A methionine lies midway along a helical face of this bacterial nucleotidyltransferase, flanked by isoleucine, valine and leucine side chains and bordered by charged ones. A 79-residue minibinder starts with its sheet laid across that face. The structures and outcomes below are all computer predictions, not measurements.

Target sequence: MSIKEIKDKLAKYFSTRPEIKVGYIFGSKAKGEKNRLSDIDVAILIDEKKATKNLSYRYKAKVLTELMGILRTQKVDLVILNESPLFLCFRVIRDGLILYSKDEIKRIRFEVKIMSRYLDRKFYYDRHVNLSLATIAKEGIL

Starting binder: DEEYVRLRSGGSLAVLRRPDGEYLAVAYDPEGRPRPFIYDREDDVDRLVRAFARALRAAGYPVDDEDVADLERLFERLR

A model of the two together, with the target as the first chain:
């Protein structure tokens, strides 16, 4: 199943769910790797006001099961960005492809905040562990 | 508080003023891929606009005179 086919099917599904604001594909599939053993890594951003009270593992399991059905494979991983670690959110934003966006301004607001927080942590971490600043300067040059 | 400008080329720019007065600008291509830029604190809107327009052009984002006017309005709102 191509990236275009995945996008078409998942965008349609995401549009039927009012709580899903943004959907991404990331990881090896998003980078164009053609290993059939690779999982399809999907990330979503939820509007918690429109979700059920318990955004629990039951919700995640239900969505994951539906994604597996749509994609005809069990090799699917699902990430909910609202509760994910900062560095995972940043990797999804940096390396992922947007499958669906209900509201572009809300998506950009989320992404900009994640990037701002990551850049604070990245500079602190690099300075304390003496990592190369050339990579940071290349990505966020003044 | 963040502001948003769509570029005439089809991309877009989002700008956030960080707590220390720095600016985080994120340029988006038409596919939505982000490229972040960080600028030091600057109170002069004309300098900010010139710096961002130059950075966008250097990164390959076309910026015309109407885009520059939109940037001026964006930075005035962020002041």
């Amino acid at each position: 199943m191509s990236i275009k086919e995945i996008k078409d099917k998942l965008a349609k599904y995401f549009s039927t769910r009012p709580e899903i604001k943004v959907g991404y594909i990331f990881g090896s599939k998003a980078k164009g790797e053609k290993n059939r053993l690779s999982d399809i890594d999907v990330a979503i951003l939820i509007d918690e006001k429109k979700a059920t009270k318990n955004l629990s593992y039951r919700y995640k399991a239900k969505v994951l099961t539906e994604l597996m059905g749509i994609l005809r494979t069990q090799k699917v991983d699902l990430v909910i960005l609202n509760e994910s670690p900062l560095f995972l959110c940043f990797r999804v934003i940096r390396d992922g492809l947007i499958l669906y966006s209900k509201d572009e301004i809300k998506r950009i607001r989320f992404e900009v905040k994640i990037m701002s927080r990551y850049l604070d942590r990245k500079f602190y971490y690099d300075r304390h562990v003496n990592l190369s600043l050339a990579t940071i300067a290349k990505e966020g040059i003044l | 508080d963040e502001e948003y400008v769509r570029l005439r080329s089809g991309g877009s720019l989002a700008v956030l003023r960080r707590p220390d007065g720095e600016y985080l600008a994120v340029a988006y291509d038409p596919e939505g891929r982000p490229r972040p830029f960080i600028y030091d604190r600057e109170d002069d809107v004309d300098r900010l606009v010139r710096a961002f327009a130059r950075a966008l052009r250097a990164a390959g984002y076309p910026v015309d005179d109407e885009d520059v006017a939109d940037l001026e309005r964006l930075f005035e709102r962020l002041r």

The methionine is target Met115, touched by binder Leu24, Val26 and Pro34. Every substitution is made in the binder, on the best design so far, called the baseline.

## Trial 1: position 33

Relative to the baseline, arginine 33 to tyrosine weakens the predicted association. The loop arginine has no steady target contact to lose, and the variant cannot be placed reliably, so contacts leave the result unexplained.

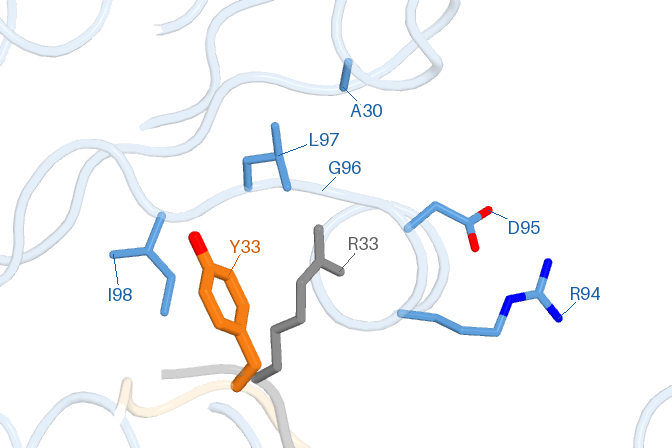
Arginine 33 to tyrosine near target Leu97 and Ile98, with the old side chain gray, the new one orange and target residues blue. In every panel, a dashed line is a polar contact in that particular model; only those that persist from model to model count as bonds in the text.

## Trial 2: positions 34, 37 and 39

Substituting proline 34 to serine, phenylalanine 37 to arginine and tyrosine 39 to arginine greatly reduces predicted affinity. Only the proline packed against the target, at Met115. Losing that contact may matter, as may replacing two aromatic strand residues with charges, but no dependable pose emerges.

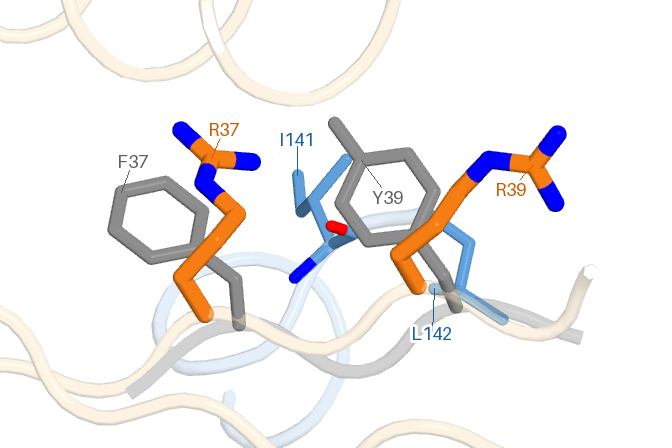
Phenylalanine 37 and tyrosine 39 to arginine, overlaid on the earlier pose by target Ile141 and Leu142.

## Trial 3: position 4

With tyrosine 4 to asparagine, the variant is predicted to bind more weakly than the baseline. The ring rested on target Ile105 and Ile108. The new pose is uncertain, but a small polar amide probably covers those isoleucines poorly.

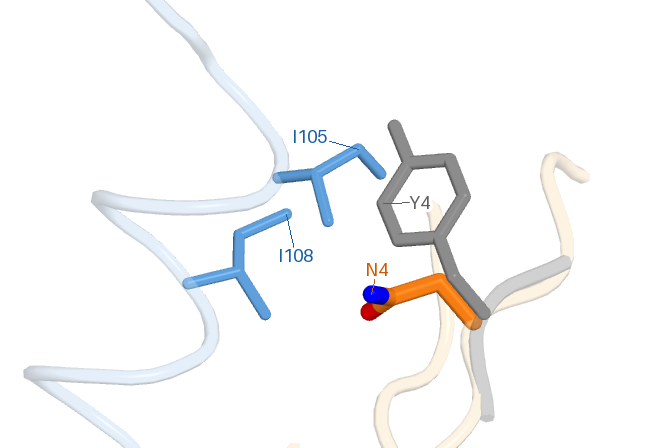
Tyrosine 4 to asparagine, overlaid on the earlier pose by target Ile105 and Ile108.

## Trial 4: positions 28, 34 and 39

After tyrosine 28 to histidine, proline 34 to lysine and tyrosine 39 to asparagine, the modelled grip loosens sharply. Tyr28 packed on target Ile108 and hydrogen-bonded to Glu111, while Pro34 covered Met115. More polar replacements may suit this hydrophobic surface badly, though the variant finds no convincing placement.

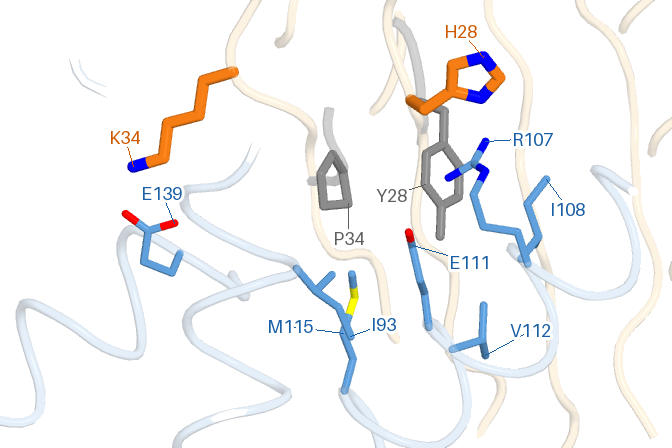
Tyrosine 28 to histidine and proline 34 to lysine, overlaid on the earlier pose near target Ile108, Glu111 and Met115.

## Trial 5: positions 36 and 40

After proline 36 to alanine and aspartate 40 to proline, the predicted interface is much less stable. The old residues offered only a glancing touch on target Met115, and the new pose is unresolved. Proline lacks a backbone hydrogen-bond donor, so it may disturb the strand at position 40.

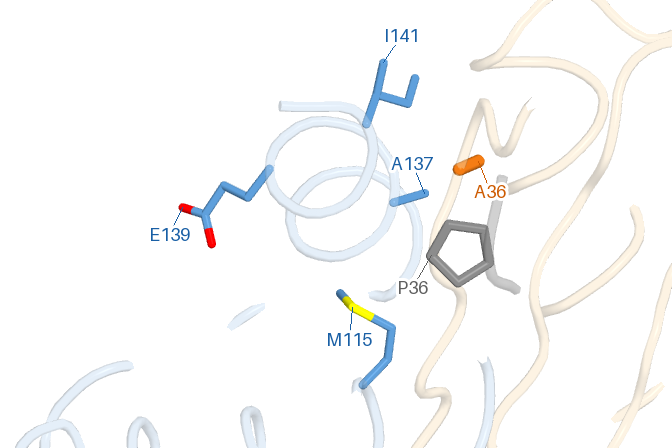
Proline 36 to alanine near target Met115 and Ile141.

## Trial 6: position 2

The model estimates that glutamate 2 to leucine boosts binding. Glutamate formed a salt bridge with target Arg109. In a shifted pose, leucine packs on both Arg109 and Val112, suggesting that hydrophobic cover is worth more here than the charge pair. Leu2 joins the baseline.

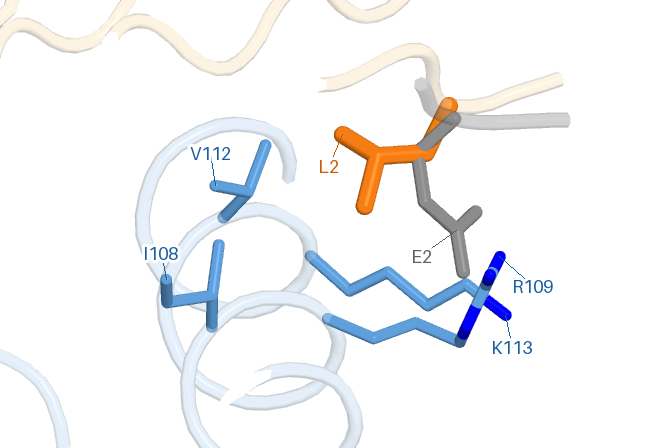
Glutamate 2 to leucine beside target Arg109 and Val112.

## Trial 7: position 28

Tyrosine 28 to phenylalanine weakens the predicted association relative to the baseline. As the pose shifts, the ring keeps target Ile108 and gains Val112, but loses the hydrogen bond to Glu111. Only a hydroxyl has been removed, so that bond probably matters.

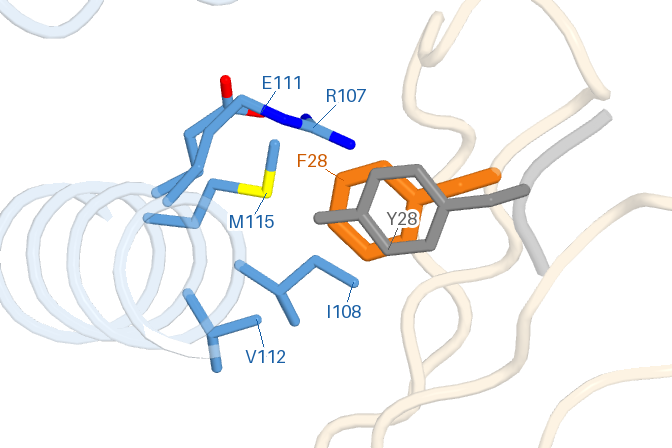
Tyrosine 28 to phenylalanine among target Ile108, Glu111 and Val112.

## Trial 8: positions 33, 36, 37 and 39

Together, arginine 33 to tyrosine, proline 36 to glutamine, phenylalanine 37 to tryptophan and tyrosine 39 to alanine enhance predicted affinity. The old residues at most brushed the target. Now Tyr33 packs on target Leu97 and Ile98 and hydrogen-bonds to the Ile98 backbone, while Trp37 lies against Leu119 and the target's tail.

In the shifted pose, binder Arg35, Trp37 and Ala39 make backbone hydrogen bonds with target Leu142, Gly140 and Lys138, much as neighboring strands do. Gln36 also bonds to the Gly140 backbone, and binder Gly32 to Arg107, although Leu24 leaves Met115 and Ile38 leaves Leu119. All four substitutions carry forward. None can be credited separately, and Tyr33 alone was unfavorable, so context seems important.

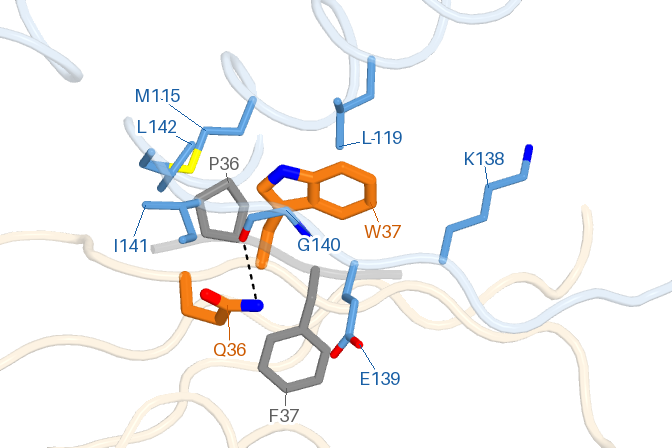
Phenylalanine 37 to tryptophan and proline 36 to glutamine near target Leu119 and Lys138 through Leu142.

## Trial 9: positions 4, 34, 39 and 41

With tyrosine 4 to phenylalanine, proline 34 to glutamate, alanine 39 to valine and arginine 41 to leucine, predicted binding is far weaker. Phe4 keeps both target isoleucines, but Glu34 gives up Met115 and only grazes Leu142. Val39 trades the backbone bond with target Lys138 for packing on Leu131, and Leu41 makes no steady contact. Bonds from binder Gly32 and Tyr33 also disappear, suggesting a wider loss of alignment.

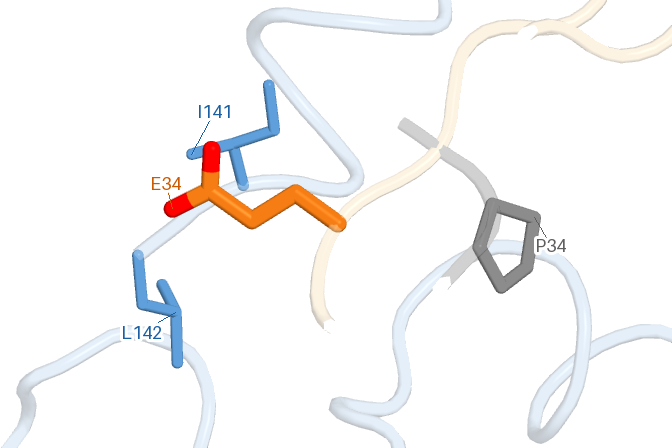
Proline 34 to glutamate near target Ile141 and Leu142, with the old binder overlaid on the new pose.

## Trial 10: positions 1, 18 and 35

The modelled grip loosens greatly with aspartate 1 to proline, arginine 18 to glutamate and arginine 35 to glutamate. Arg18 bonded to target Ser116 and paired with Asp120, which would likely repel a glutamate. The binder docks differently: Glu18 pairs with target Arg109, Pro1 has no steady contact, and position 35 loses its backbone bond to Leu142.

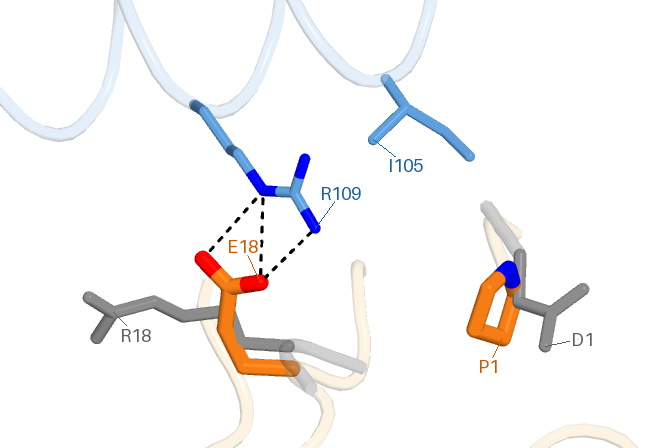
Arginine 18 to glutamate and aspartate 1 to proline near target Ile105 and Arg109, with the old binder overlaid on the new pose.

## Trial 11: positions 2, 16 and 37

After leucine 2 to isoleucine, leucine 16 to glutamate and tryptophan 37 to histidine, the computed interface is far less stable. Ile2 keeps leucine's contacts and adds target Lys113, but Glu16 exchanges packing on Val112 for a bond to Ser116. His37 merely skims target Ile141, and the backbone bonds to Gly140 and Lys138 vanish. Lost hydrophobic bulk and tail pairing are likely causes.

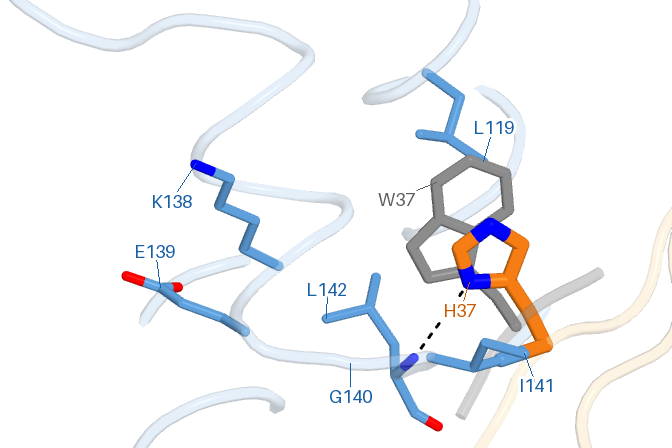
Tryptophan 37 to histidine near target Leu119 and Lys138 through Leu142.

## Trial 12: positions 36, 40 and 76

The model estimates that glutamine 36 to valine, aspartate 40 to leucine and glutamate 76 to arginine boost binding. None of the new residues holds a steady contact, and the old ones with target Gly140 and Ala137 are lost, so the benefit looks indirect. The shifted pose links binder Tyr4 to target Glu104, Arg18 to the Ser116 backbone and Leu24 to Val112, while giving up some tail contacts. All three enter the baseline.

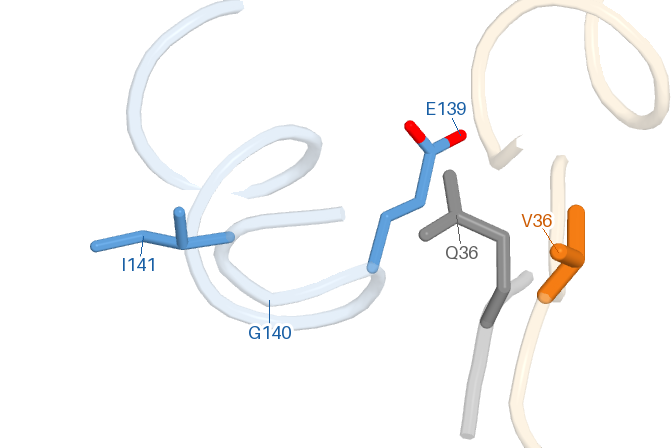
Glutamine 36 to valine near target Glu139, Gly140 and Ile141.

## Trial 13: positions 28 and 32

Relative to the baseline, tyrosine 28 to phenylalanine with glycine 32 to tyrosine greatly weakens the predicted association. The binder adopts another pose, losing its bonds to target Glu111 and Arg107, and Phe28 only brushes Leu119. Removing the hydroxyl was already costly alone, and the loop may also need glycine's flexibility.

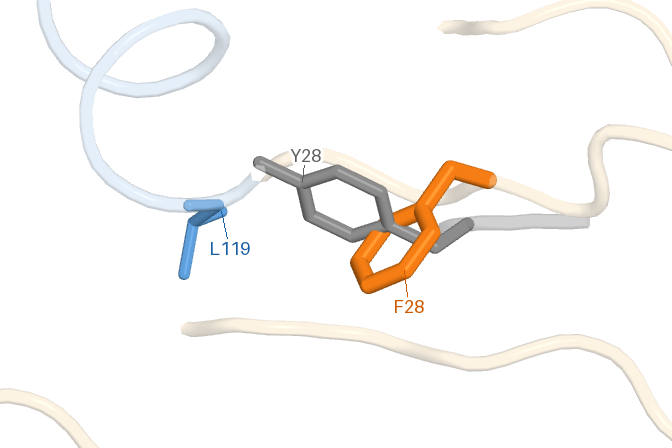
Tyrosine 28 to phenylalanine near target Leu119, with the old binder overlaid on the new pose.

## Trial 14: positions 16, 28, 32 and 37

Substituting leucine 16 to lysine, tyrosine 28 to valine, glycine 32 to valine and tryptophan 37 to phenylalanine sharply reduces predicted affinity. The old residues engaged target Val112, Ile108, Glu111, Arg107 and a patch including Met115 and Leu119. With so many contacts at stake and no trustworthy pose, blame cannot be divided.

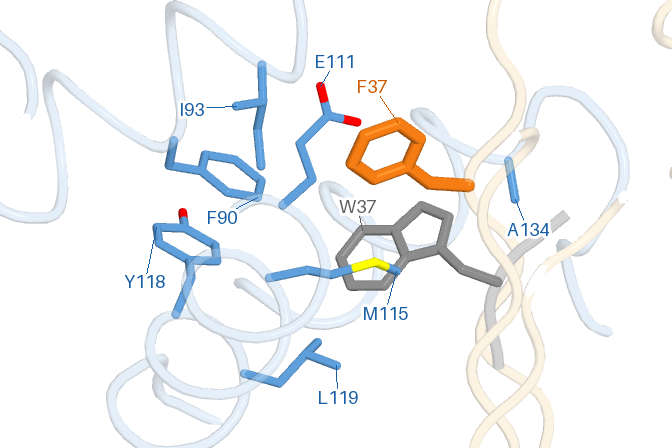
Tryptophan 37 to phenylalanine near target Phe90, Met115 and Leu119.

## Trial 15: position 31

With glutamate 31 to aspartate, variant and baseline are predicted to bind about equally. Both acids only graze target Ile98, so shortening the side chain probably changes little. The baseline keeps glutamate.

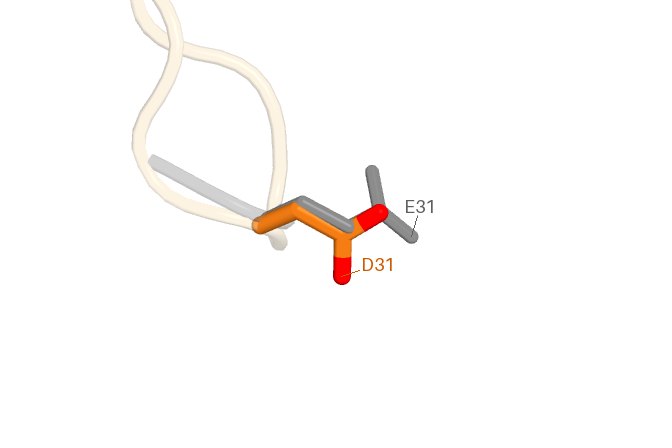
Glutamate 31 to aspartate, with no target residue close enough to draw.

## Trial 16: positions 20 and 55

The modelled grip tightens with aspartate 20 to glutamate and alanine 55 to tryptophan, and both carry forward. Position 20 has no steady contact either way, but Trp55 reaches from a binder helix to hydrogen-bond with target Glu139, which alanine did not touch. The shift also restores contacts with target Leu142 and puts Val36 on Ile141, while Tyr4 leaves Glu104, Leu24 leaves Val112 and Pro34 leaves Met115. A better-held tail may explain the gain.

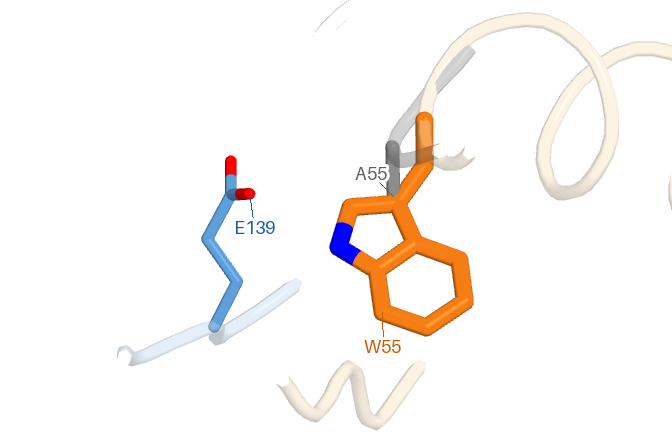
Alanine 55 to tryptophan beside target Glu139.

## Trial 17: positions 4, 34 and 40

After tyrosine 4 to threonine, proline 34 to aspartate and leucine 40 to lysine, the predicted interface is less stable. The old residues packed on target Ile105, Ile108, Leu142 and, in the current baseline, Ala137. In a different pose, none of the polar replacements makes steady contact, suggesting that hydrophobic packing is missed.

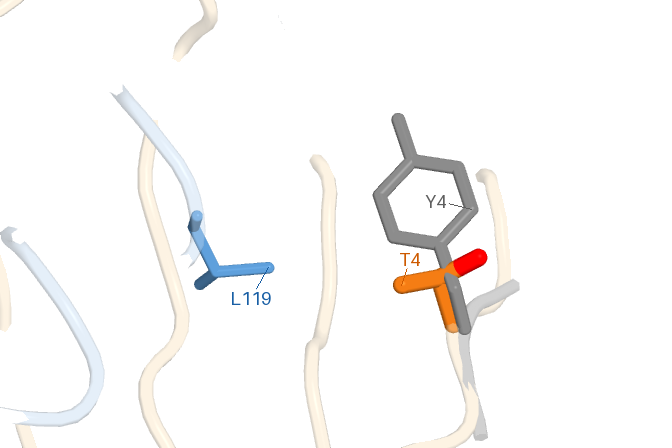
Tyrosine 4 to threonine near target Leu119, with the old binder overlaid on the new pose.

## What the target wants

The best design comes from trial 16, with a confidently modelled interface and far better predicted binding than the start.

Final binder: DLEYVRLRSGGSLAVLRRPEGEYLAVAYDPEGYPRVWIALREDDVDRLVRAFARWLRAAGYPVDDEDVADLERLFRRLR

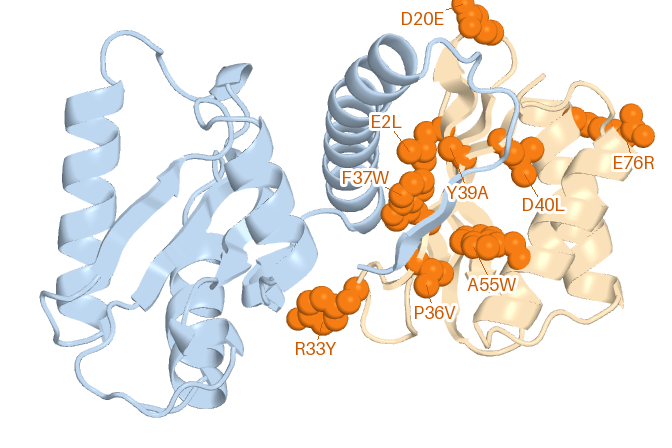
The final complex, with the target pale blue, the binder pale orange and side chains that differ from the start as orange spheres.

The predictions favor hydrophobic cover along the target's helix: binder Tyr4 on Ile105 and Ile108, Leu2 and Leu16 on Val112, and Leu24 and Val26 around Met115. Polar partners border that cover, with binder Tyr28 offering its hydroxyl to Glu111 and Arg18 its positive charge to Asp120.

They also favor holding the target's tail through backbone bonds from binder positions 35, 37 and 39. The large Trp37 bridges tail and helix, Trp55 bonds to target Glu139, and the Gly32, Tyr33 and Pro34 loop meets target Arg107, Ile98 and Leu142.

They disfavor a small polar residue at binder position 4 and phenylalanine at 28. Less certainly, because these came in combinations, they argue against charge at 16 or 34, an acid at 18, replacing glycine 32 and shrinking tryptophan 37.